The target is an HPr family phosphocarrier protein from Eubacteriales, possibly a single domain of it. The binder is a 64-residue minibinder with three helices.

Target sequence: METATILLDNGDKVNRFVTAMSKYRCPIHLTTKRYKVDAKSLIGIFGMDLTKPLTVEIGTPNHQVEREQIDAVLQDLEEFAVSAAL

Starting binder: RREVIRFLREKLGMSDELIRQFFREFKEAYLRKFGEDDPEKEEAFLREIHEKIKRRFREMEAAQ

In silico complex, binder last:
């Protein structure tokens, strides 16, 4: 399981994030300390506090994801990185 | 229902494909929570989600 930190602080980023994550068949989740939602779920994402950084979890303990898919997901996440929001 | 579509398209810039995905997810969540097809409960649930999304959107704009 791989993780990355992102910020989805406007609707355009949410749209692009869900679209990008929907390309992958592997499980991808967005988590906070208190919540975990499917990264491909629009309704789930809007239930979270989007003013704060979110953790993306690629894969699960029970689902190994190919390195190639992990790398592709991480590349797509670069535009949503907290530092890119500067 | 039309208000929701308009908001998603105009304020959030969602494509028709994403809007369709939203309503598929909504229907699934509704049935999971209520277990029955009741138009009045469904409309109330949609309104609740719509208000929540509008609030999140406003919070994002304010944080800019």
């Amino acid at each position: 399981m791989e993780t990355a930190t992102i910020l989805l602080d406007n609707g355009d980023k949410v749209n692009r994030f869900v679209t990008a994550m929907s390309k992958y068949r592997c499980p991808i989740h967005l988590t906070t300390k208190r919540y975990k939602v499917d990264a491909k779920s629009l309704i789930g994402i809007f239930g979270m506090d989007l003013t704060k950084p979110l953790t993306v979890e690629i894969g699960t303990p029970n689902h190994q994801v190919e390195r190639e898919q992990i790398d592709a997901v991480l590349q797509d996440l670069e535009e949503f990185a907290v530092s890119a929001a500067l | 229902r039309r208000e929701v579509i308009r908001f998603l398209r105009e304020k959030l810039g969602m494509s028709d494909e994403l809007i369709r995905q939203f309503f598929r997810e909504f229907k699934e969540a509704y049935l999971r929570k209520f277990g029955e097809d009741d138009p009045e409960k469904e409309e109330a649930f949609l309104r609740e989600i719509h208000e929540k999304i509008k609030r999140r959107f406003r919070e994002m704009e304010a944080a800019q």

The site spans two helical stretches of the target, one holding N15 and V18, the other L42, I43 and F46, along with neighbouring loops. All structures and changes in binding described here come from computation, not experiment.

## Round 1

What do L18→V, I49→V and M60→A do together? Binder L18 rests on target N15 and L42, I49 on target I43, and M60 on target D9, N10 and L50. The design ranks lower and is dropped. No reliable pose emerges, perhaps because shortening all three side chains removes too much nonpolar contact.

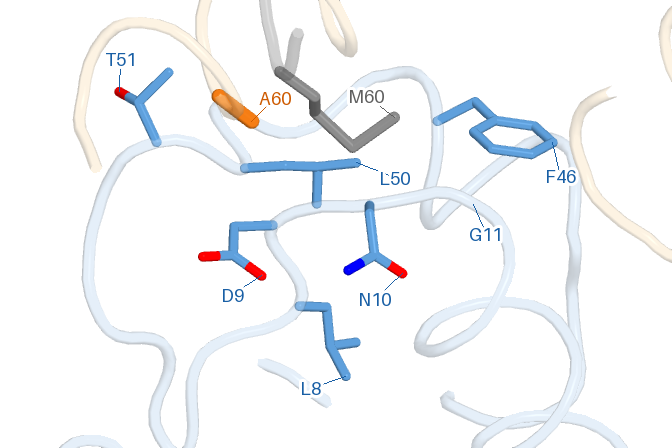
M60→A near target D9, N10 and L50, with the old side chain gray, the new one orange and target residues blue. In every panel, a dashed line is a polar contact in that particular model; the discussion ignores those that don't recur across predictions.

## Round 2

Does L12→I matter? This helix 1 leucine lies against target F46, and its backbone hydrogen-bonds to target N15. Predicted affinity increases, and the edit is kept. Isoleucine retains both contacts, while binder E25 gains contact with target L42 and binder R56 loses its hydrogen bond to the target F46 backbone. The different branching may seat the binder better.

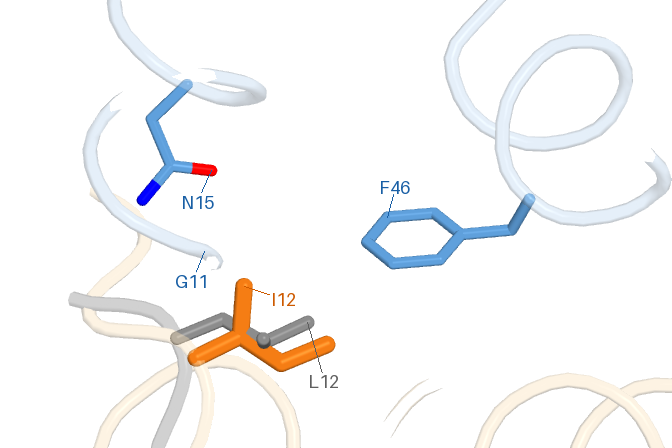
L12→I beside target G11, N15 and F46.

## Round 3

What about E51→L, at a helix 3 position with no lasting target contact? The rank is essentially unchanged, so E51 stays. Leucine also misses the target, which probably explains the indifference.

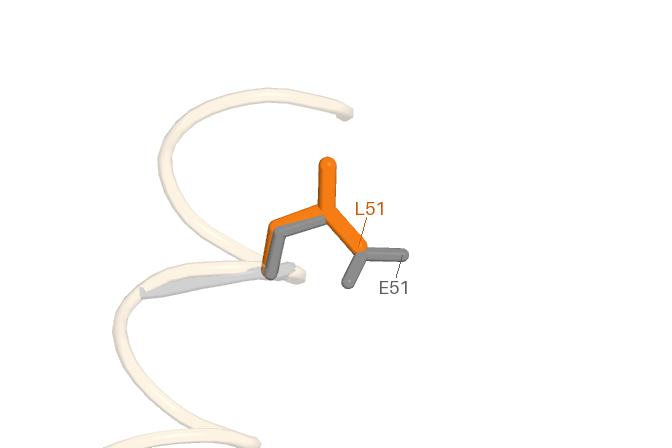
E51→L, with no target residue close enough to draw.

## Round 4

Does reversing a charge with E48→K matter, when binder E48 has no stable partner on the target? Predicted affinity holds level, and the edit is set aside. Lysine finds no partner either.

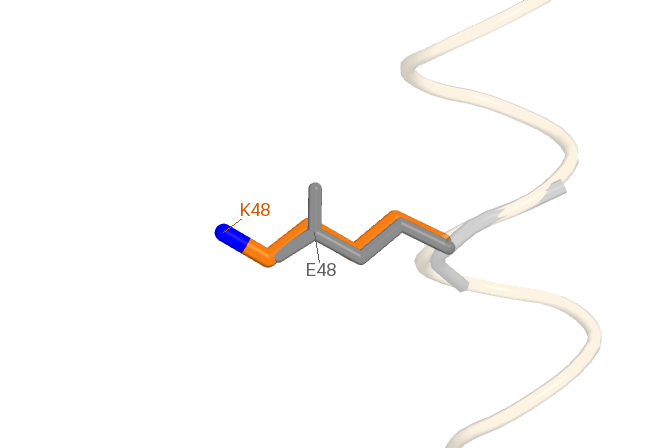
E48→K, with no target residue nearby.

## Round 5

How do L18→K and F22→L fare in helix 2? L18 touches target N15 and L42, and F22 touches target I43. The pair is expected to reduce affinity sharply and is discarded. The model cannot place the binder with confidence. A charge beside L42 and a smaller side chain over I43 could each disrupt this nonpolar patch.

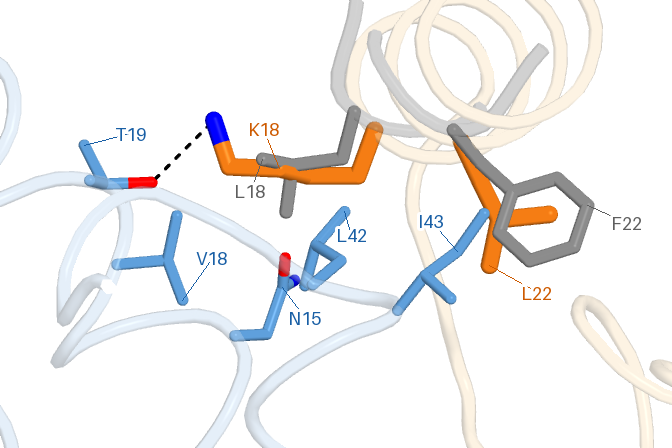
L18→K and F22→L near target N15, L42 and I43.

## Round 6

What follows from D37→E and I53→V? Binder D37 sits in a loop off the interface, while I53 lies against target F46. The design ranks higher, and both edits carry forward. E37 stays clear of the target, and V53 still meets F46. Valine may fit the ring better, but neither edit can be credited alone.

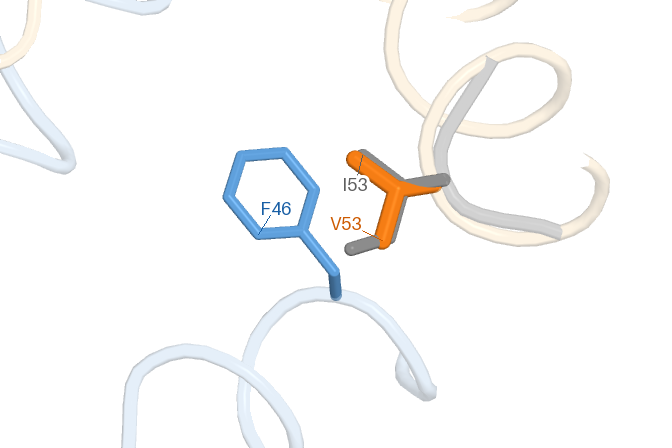
I53→V beside target F46.

## Round 7

How does the interface take M14→F with L18→V? Both old residues touch target L42, and L18 also touches target N15. Predicted affinity falls steeply, and neither edit stays. F14 spreads across target V14, N15, L42 and F46, and V18 keeps the old partners. However, binder I12 and G13 lose their backbone hydrogen bonds to N15, though binder S15 gains one. The ring may push the loop out of position.

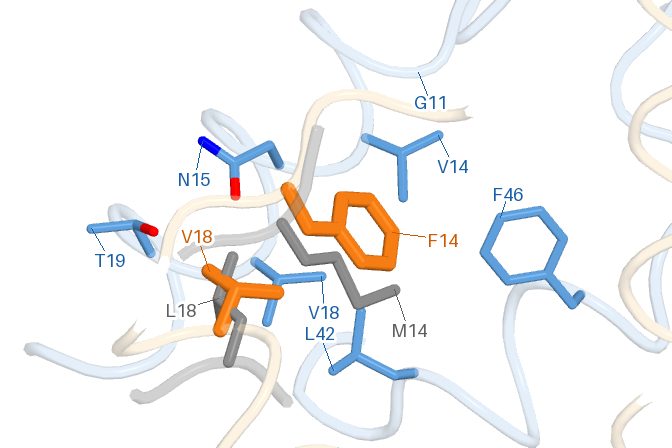
M14→F and L18→V near target V14, N15, L42 and F46.

## Round 8

What comes of Q21→E, I49→V and E59→D? Binder Q21 hydrogen-bonds to the target K40 backbone and touches target L42, I49 meets target I43, and E59 grazes target T51. The design ranks far below the best design so far and is dropped. Its pose is uncertain. Glutamate cannot donate a hydrogen bond as glutamine can, and valine may cover I43 less well.

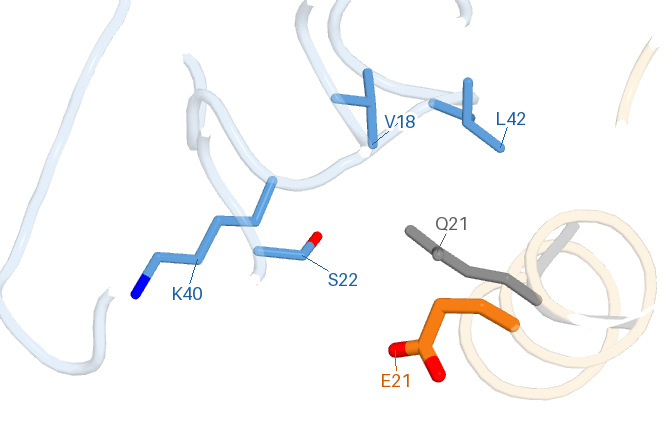
Q21→E near target K40 and L42.

## Round 9

What happens with I12→F and G13→A? Both backbones hydrogen-bond to target N15, and I12 lies against target F46. A large decrease in affinity is predicted, so both are rejected. F12 keeps those contacts and adds target G11, and binder M14 and F22 now reach F46, but A13 only brushes N15. Added bulk may distort the turn leaving helix 1.

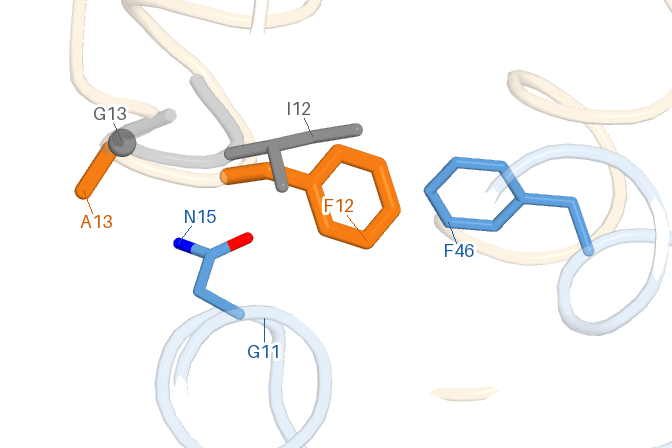
I12→F and G13→A beside target G11, N15 and F46.

## Round 10

Does A29→L change anything, at a helix 2 position with no lasting target contact? The design ranks about level, and A29 remains. Leucine just skims target I43, and binder F22 gains contact with target L42, apparently too little to matter.

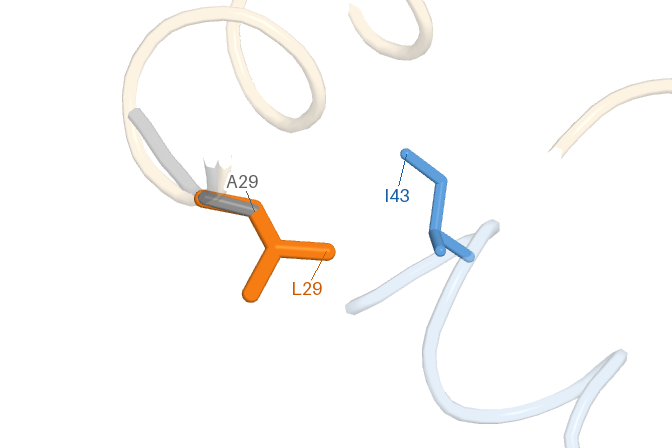
A29→L near target I43.

## Round 11

What does E36→G do in a binder loop away from the interface? Predicted affinity hardly moves, and the edit is left out. Glycine makes no target contact, and the loop seems to tolerate its flexibility.

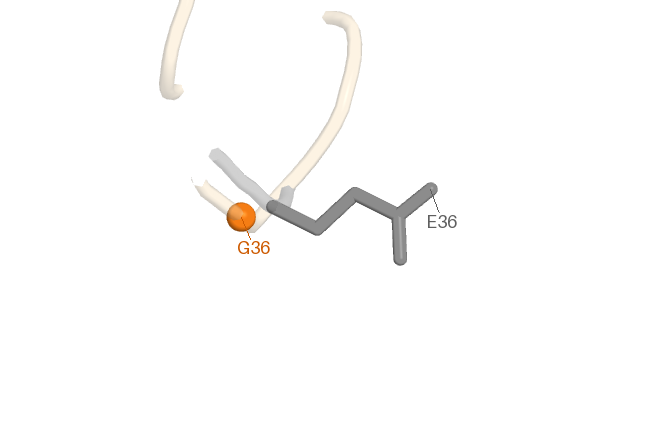
E36→G, with no target residue in range.

## Round 12

And D38→S, at another position off the interface in that loop? The rank stays much the same, so the edit is not adopted here. Serine, like aspartate, has no lasting hold on the target.

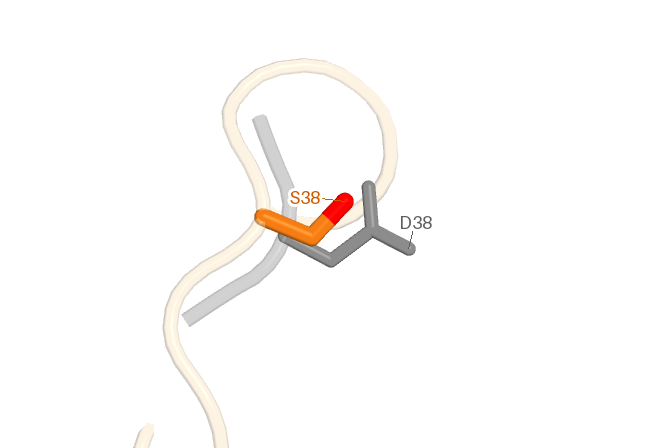
D38→S, with no target residue nearby.

## Round 13

How do I12→L, Q21→M and F22→Y combine? Binder I12 contacts target N15 and F46, Q21 engages target K40 and L42, and F22 rests on target I43. They are expected to reduce affinity greatly and are dropped. L12 keeps the same partners but undoes round 2. M21 loses the K40 hydrogen bond and only grazes target V18 and S22. Y22 touches L42 and I43, while binder E25 no longer presses against I43. Any of these shifts could contribute.

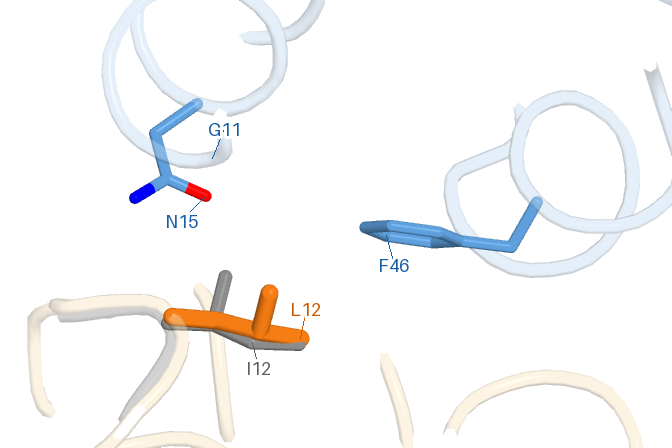
I12→L beside target G11, N15 and F46.

## Round 14

What is the effect of K52→P and E59→H in helix 3? K52 lightly touches target F46 and G47, and E59 skims target T51. The design ranks much lower and is discarded. No dependable pose is found. Proline breaks helical hydrogen bonding, making it the likelier cause, though it is not tested alone.

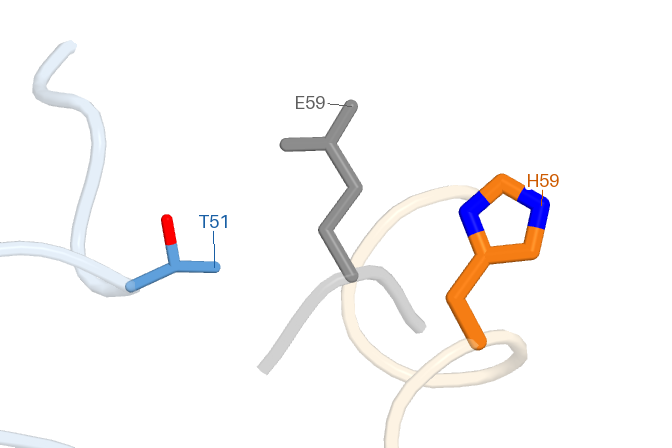
E59→H near target T51, with the variant laid onto the earlier design's pose.

## Round 15

What do R1→M, D38→S and K54→R bring, when none of the old residues has a lasting target contact? Predicted affinity increases greatly, and all three carry forward. The new residues also stay off the target, so contacts do not explain the gain. D38→S alone was neutral, which points to the other edits or to the combination.

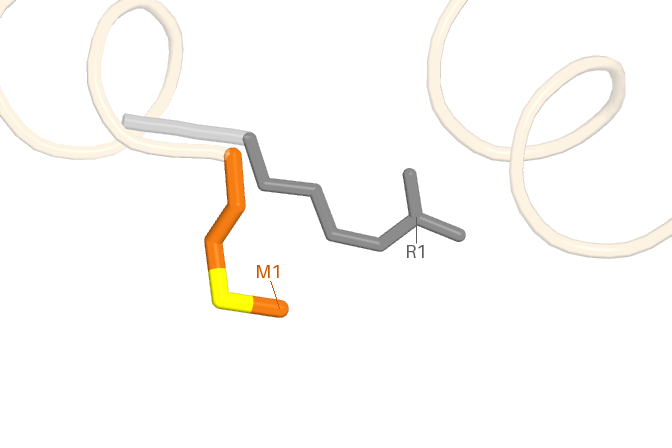
R1→M, with no target residue close enough to draw.

## Round 16

How does G13→I fare, in the loop where the glycine backbone hydrogen-bonds to target N15? Predicted affinity decreases, and G13 stays. The hydrogen bond survives, so contacts alone do not account for the drop. Glycine may allow a backbone shape that strains other residues, which would also fit round 9.

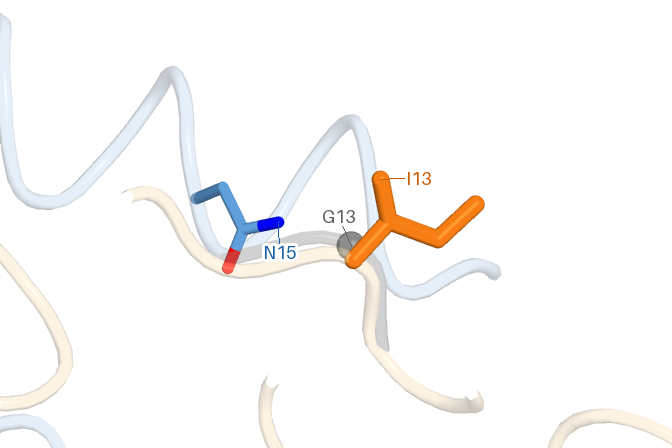
G13→I beside target N15.

## Round 17

What results from I49→M, R56→M and Q64→N? Binder I49 meets target I43, and Q64 hydrogen-bonds to the target D9 backbone. R56 lies on target F46 and M48 and hydrogen-bonds to the G47 and M48 backbones. The design ranks far lower and is rejected. M49 still touches I43, but M56 shifts to target D49 and L50 without hydrogen bonds, and N64 scarcely reaches D9. Losing these polar anchors probably loosens helix 3.

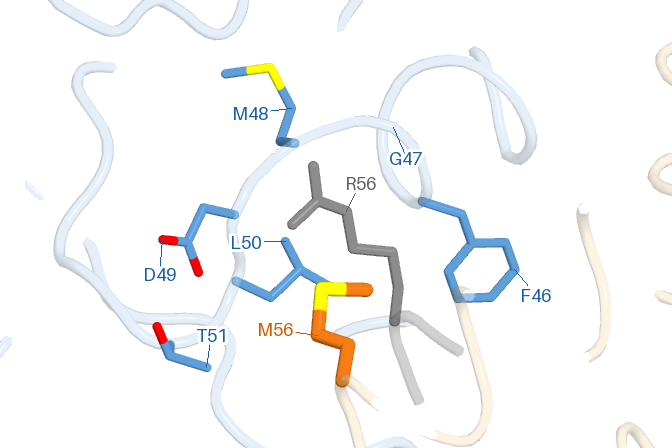
R56→M near target F46, G47, M48, D49 and L50.

## Round 18

Can leucine and methionine trade places through M14→L and L18→M? Both old residues touch target L42, and L18 also touches target N15. Predicted affinity decreases sharply, and the swap is dropped. L14 moves from L42 to N15, M18 meets target V18 and L42, and binder I12 and G13 lose their hydrogen bonds to N15. As in round 7, shape seems to matter beyond being nonpolar.

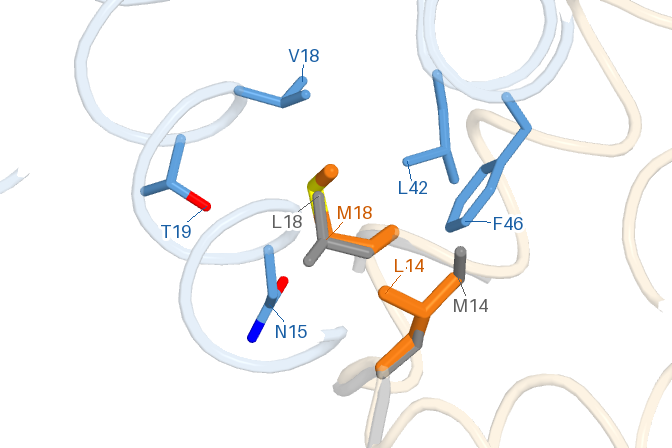
M14→L and L18→M near target N15, V18 and L42.

## Round 19

What happens with L18→K, K52→R and R56→D? Binder L18 contacts target N15 and L42, K52 now has no stable partner, and R56 engages target F46, G47 and M48. The set is expected to reduce affinity greatly and is not kept. The pose is unresolved. Lysine likely suits L42 poorly, and aspartate cannot donate arginine's hydrogen bonds.

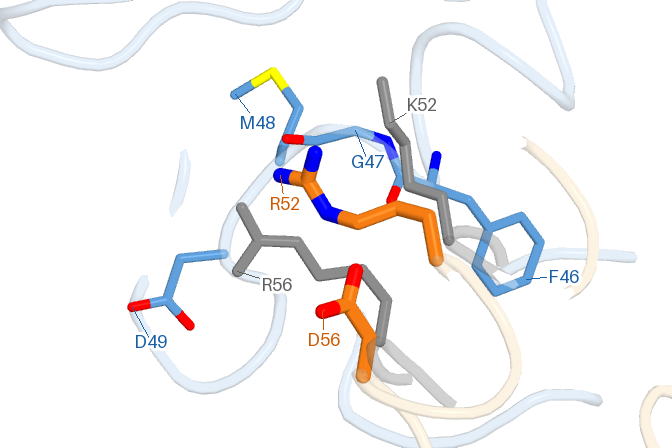
R56→D and K52→R near target F46, G47, M48 and D49, with the variant laid onto the earlier design's pose.

## What this target favors

The best design comes from round 15 and carries R1→M, L12→I, D37→E, D38→S, I53→V and K54→R. It ranks far above the start, with a confidently predicted interface.

Final binder: MREVIRFLREKIGMSDELIRQFFREFKEAYLRKFGEESPEKEEAFLREIHEKVRRRFREMEAAQ

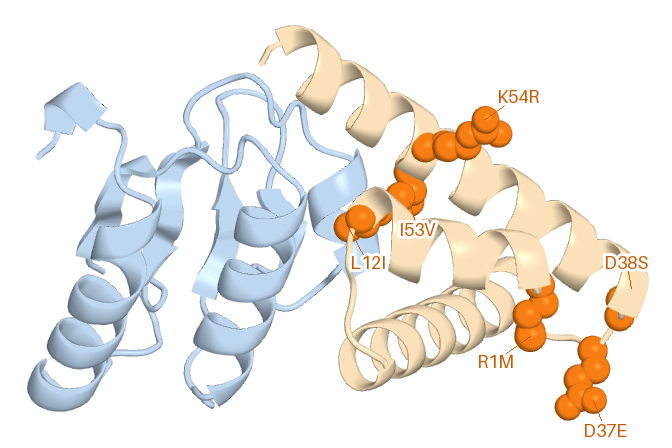
The final complex, with the target pale blue, the binder pale orange and side chains that differ from the start as orange spheres.

The predictions favor closely fitted nonpolar side chains over the target's hydrophobic patch: binder I12 and V53 on F46, M14 and L18 on L42, and F22 and I49 on I43. Further along, binder M60 covers target D9, N10 and L50.

Hydrogen bonds frame this core in the favored models. The backbones of binder I12 and G13 meet target N15. Binder Q21 reaches the target K40 backbone, E25 reaches target S41 and the L42 and I43 backbones, R56 the target G47 and M48 backbones, and Q64 the target D9 backbone.

The predictions disfavor replacing binder G13, reshaping M14 and L18, putting a charge at position 18, removing the hydrogen-bond donors at 21 and 56, and placing proline in helix 3. Apart from isoleucine at 12 and glycine at 13, these side-chain preferences rest on combined edits and are less certain. Single edits off the interface change little, although one combination there gives a large predicted gain.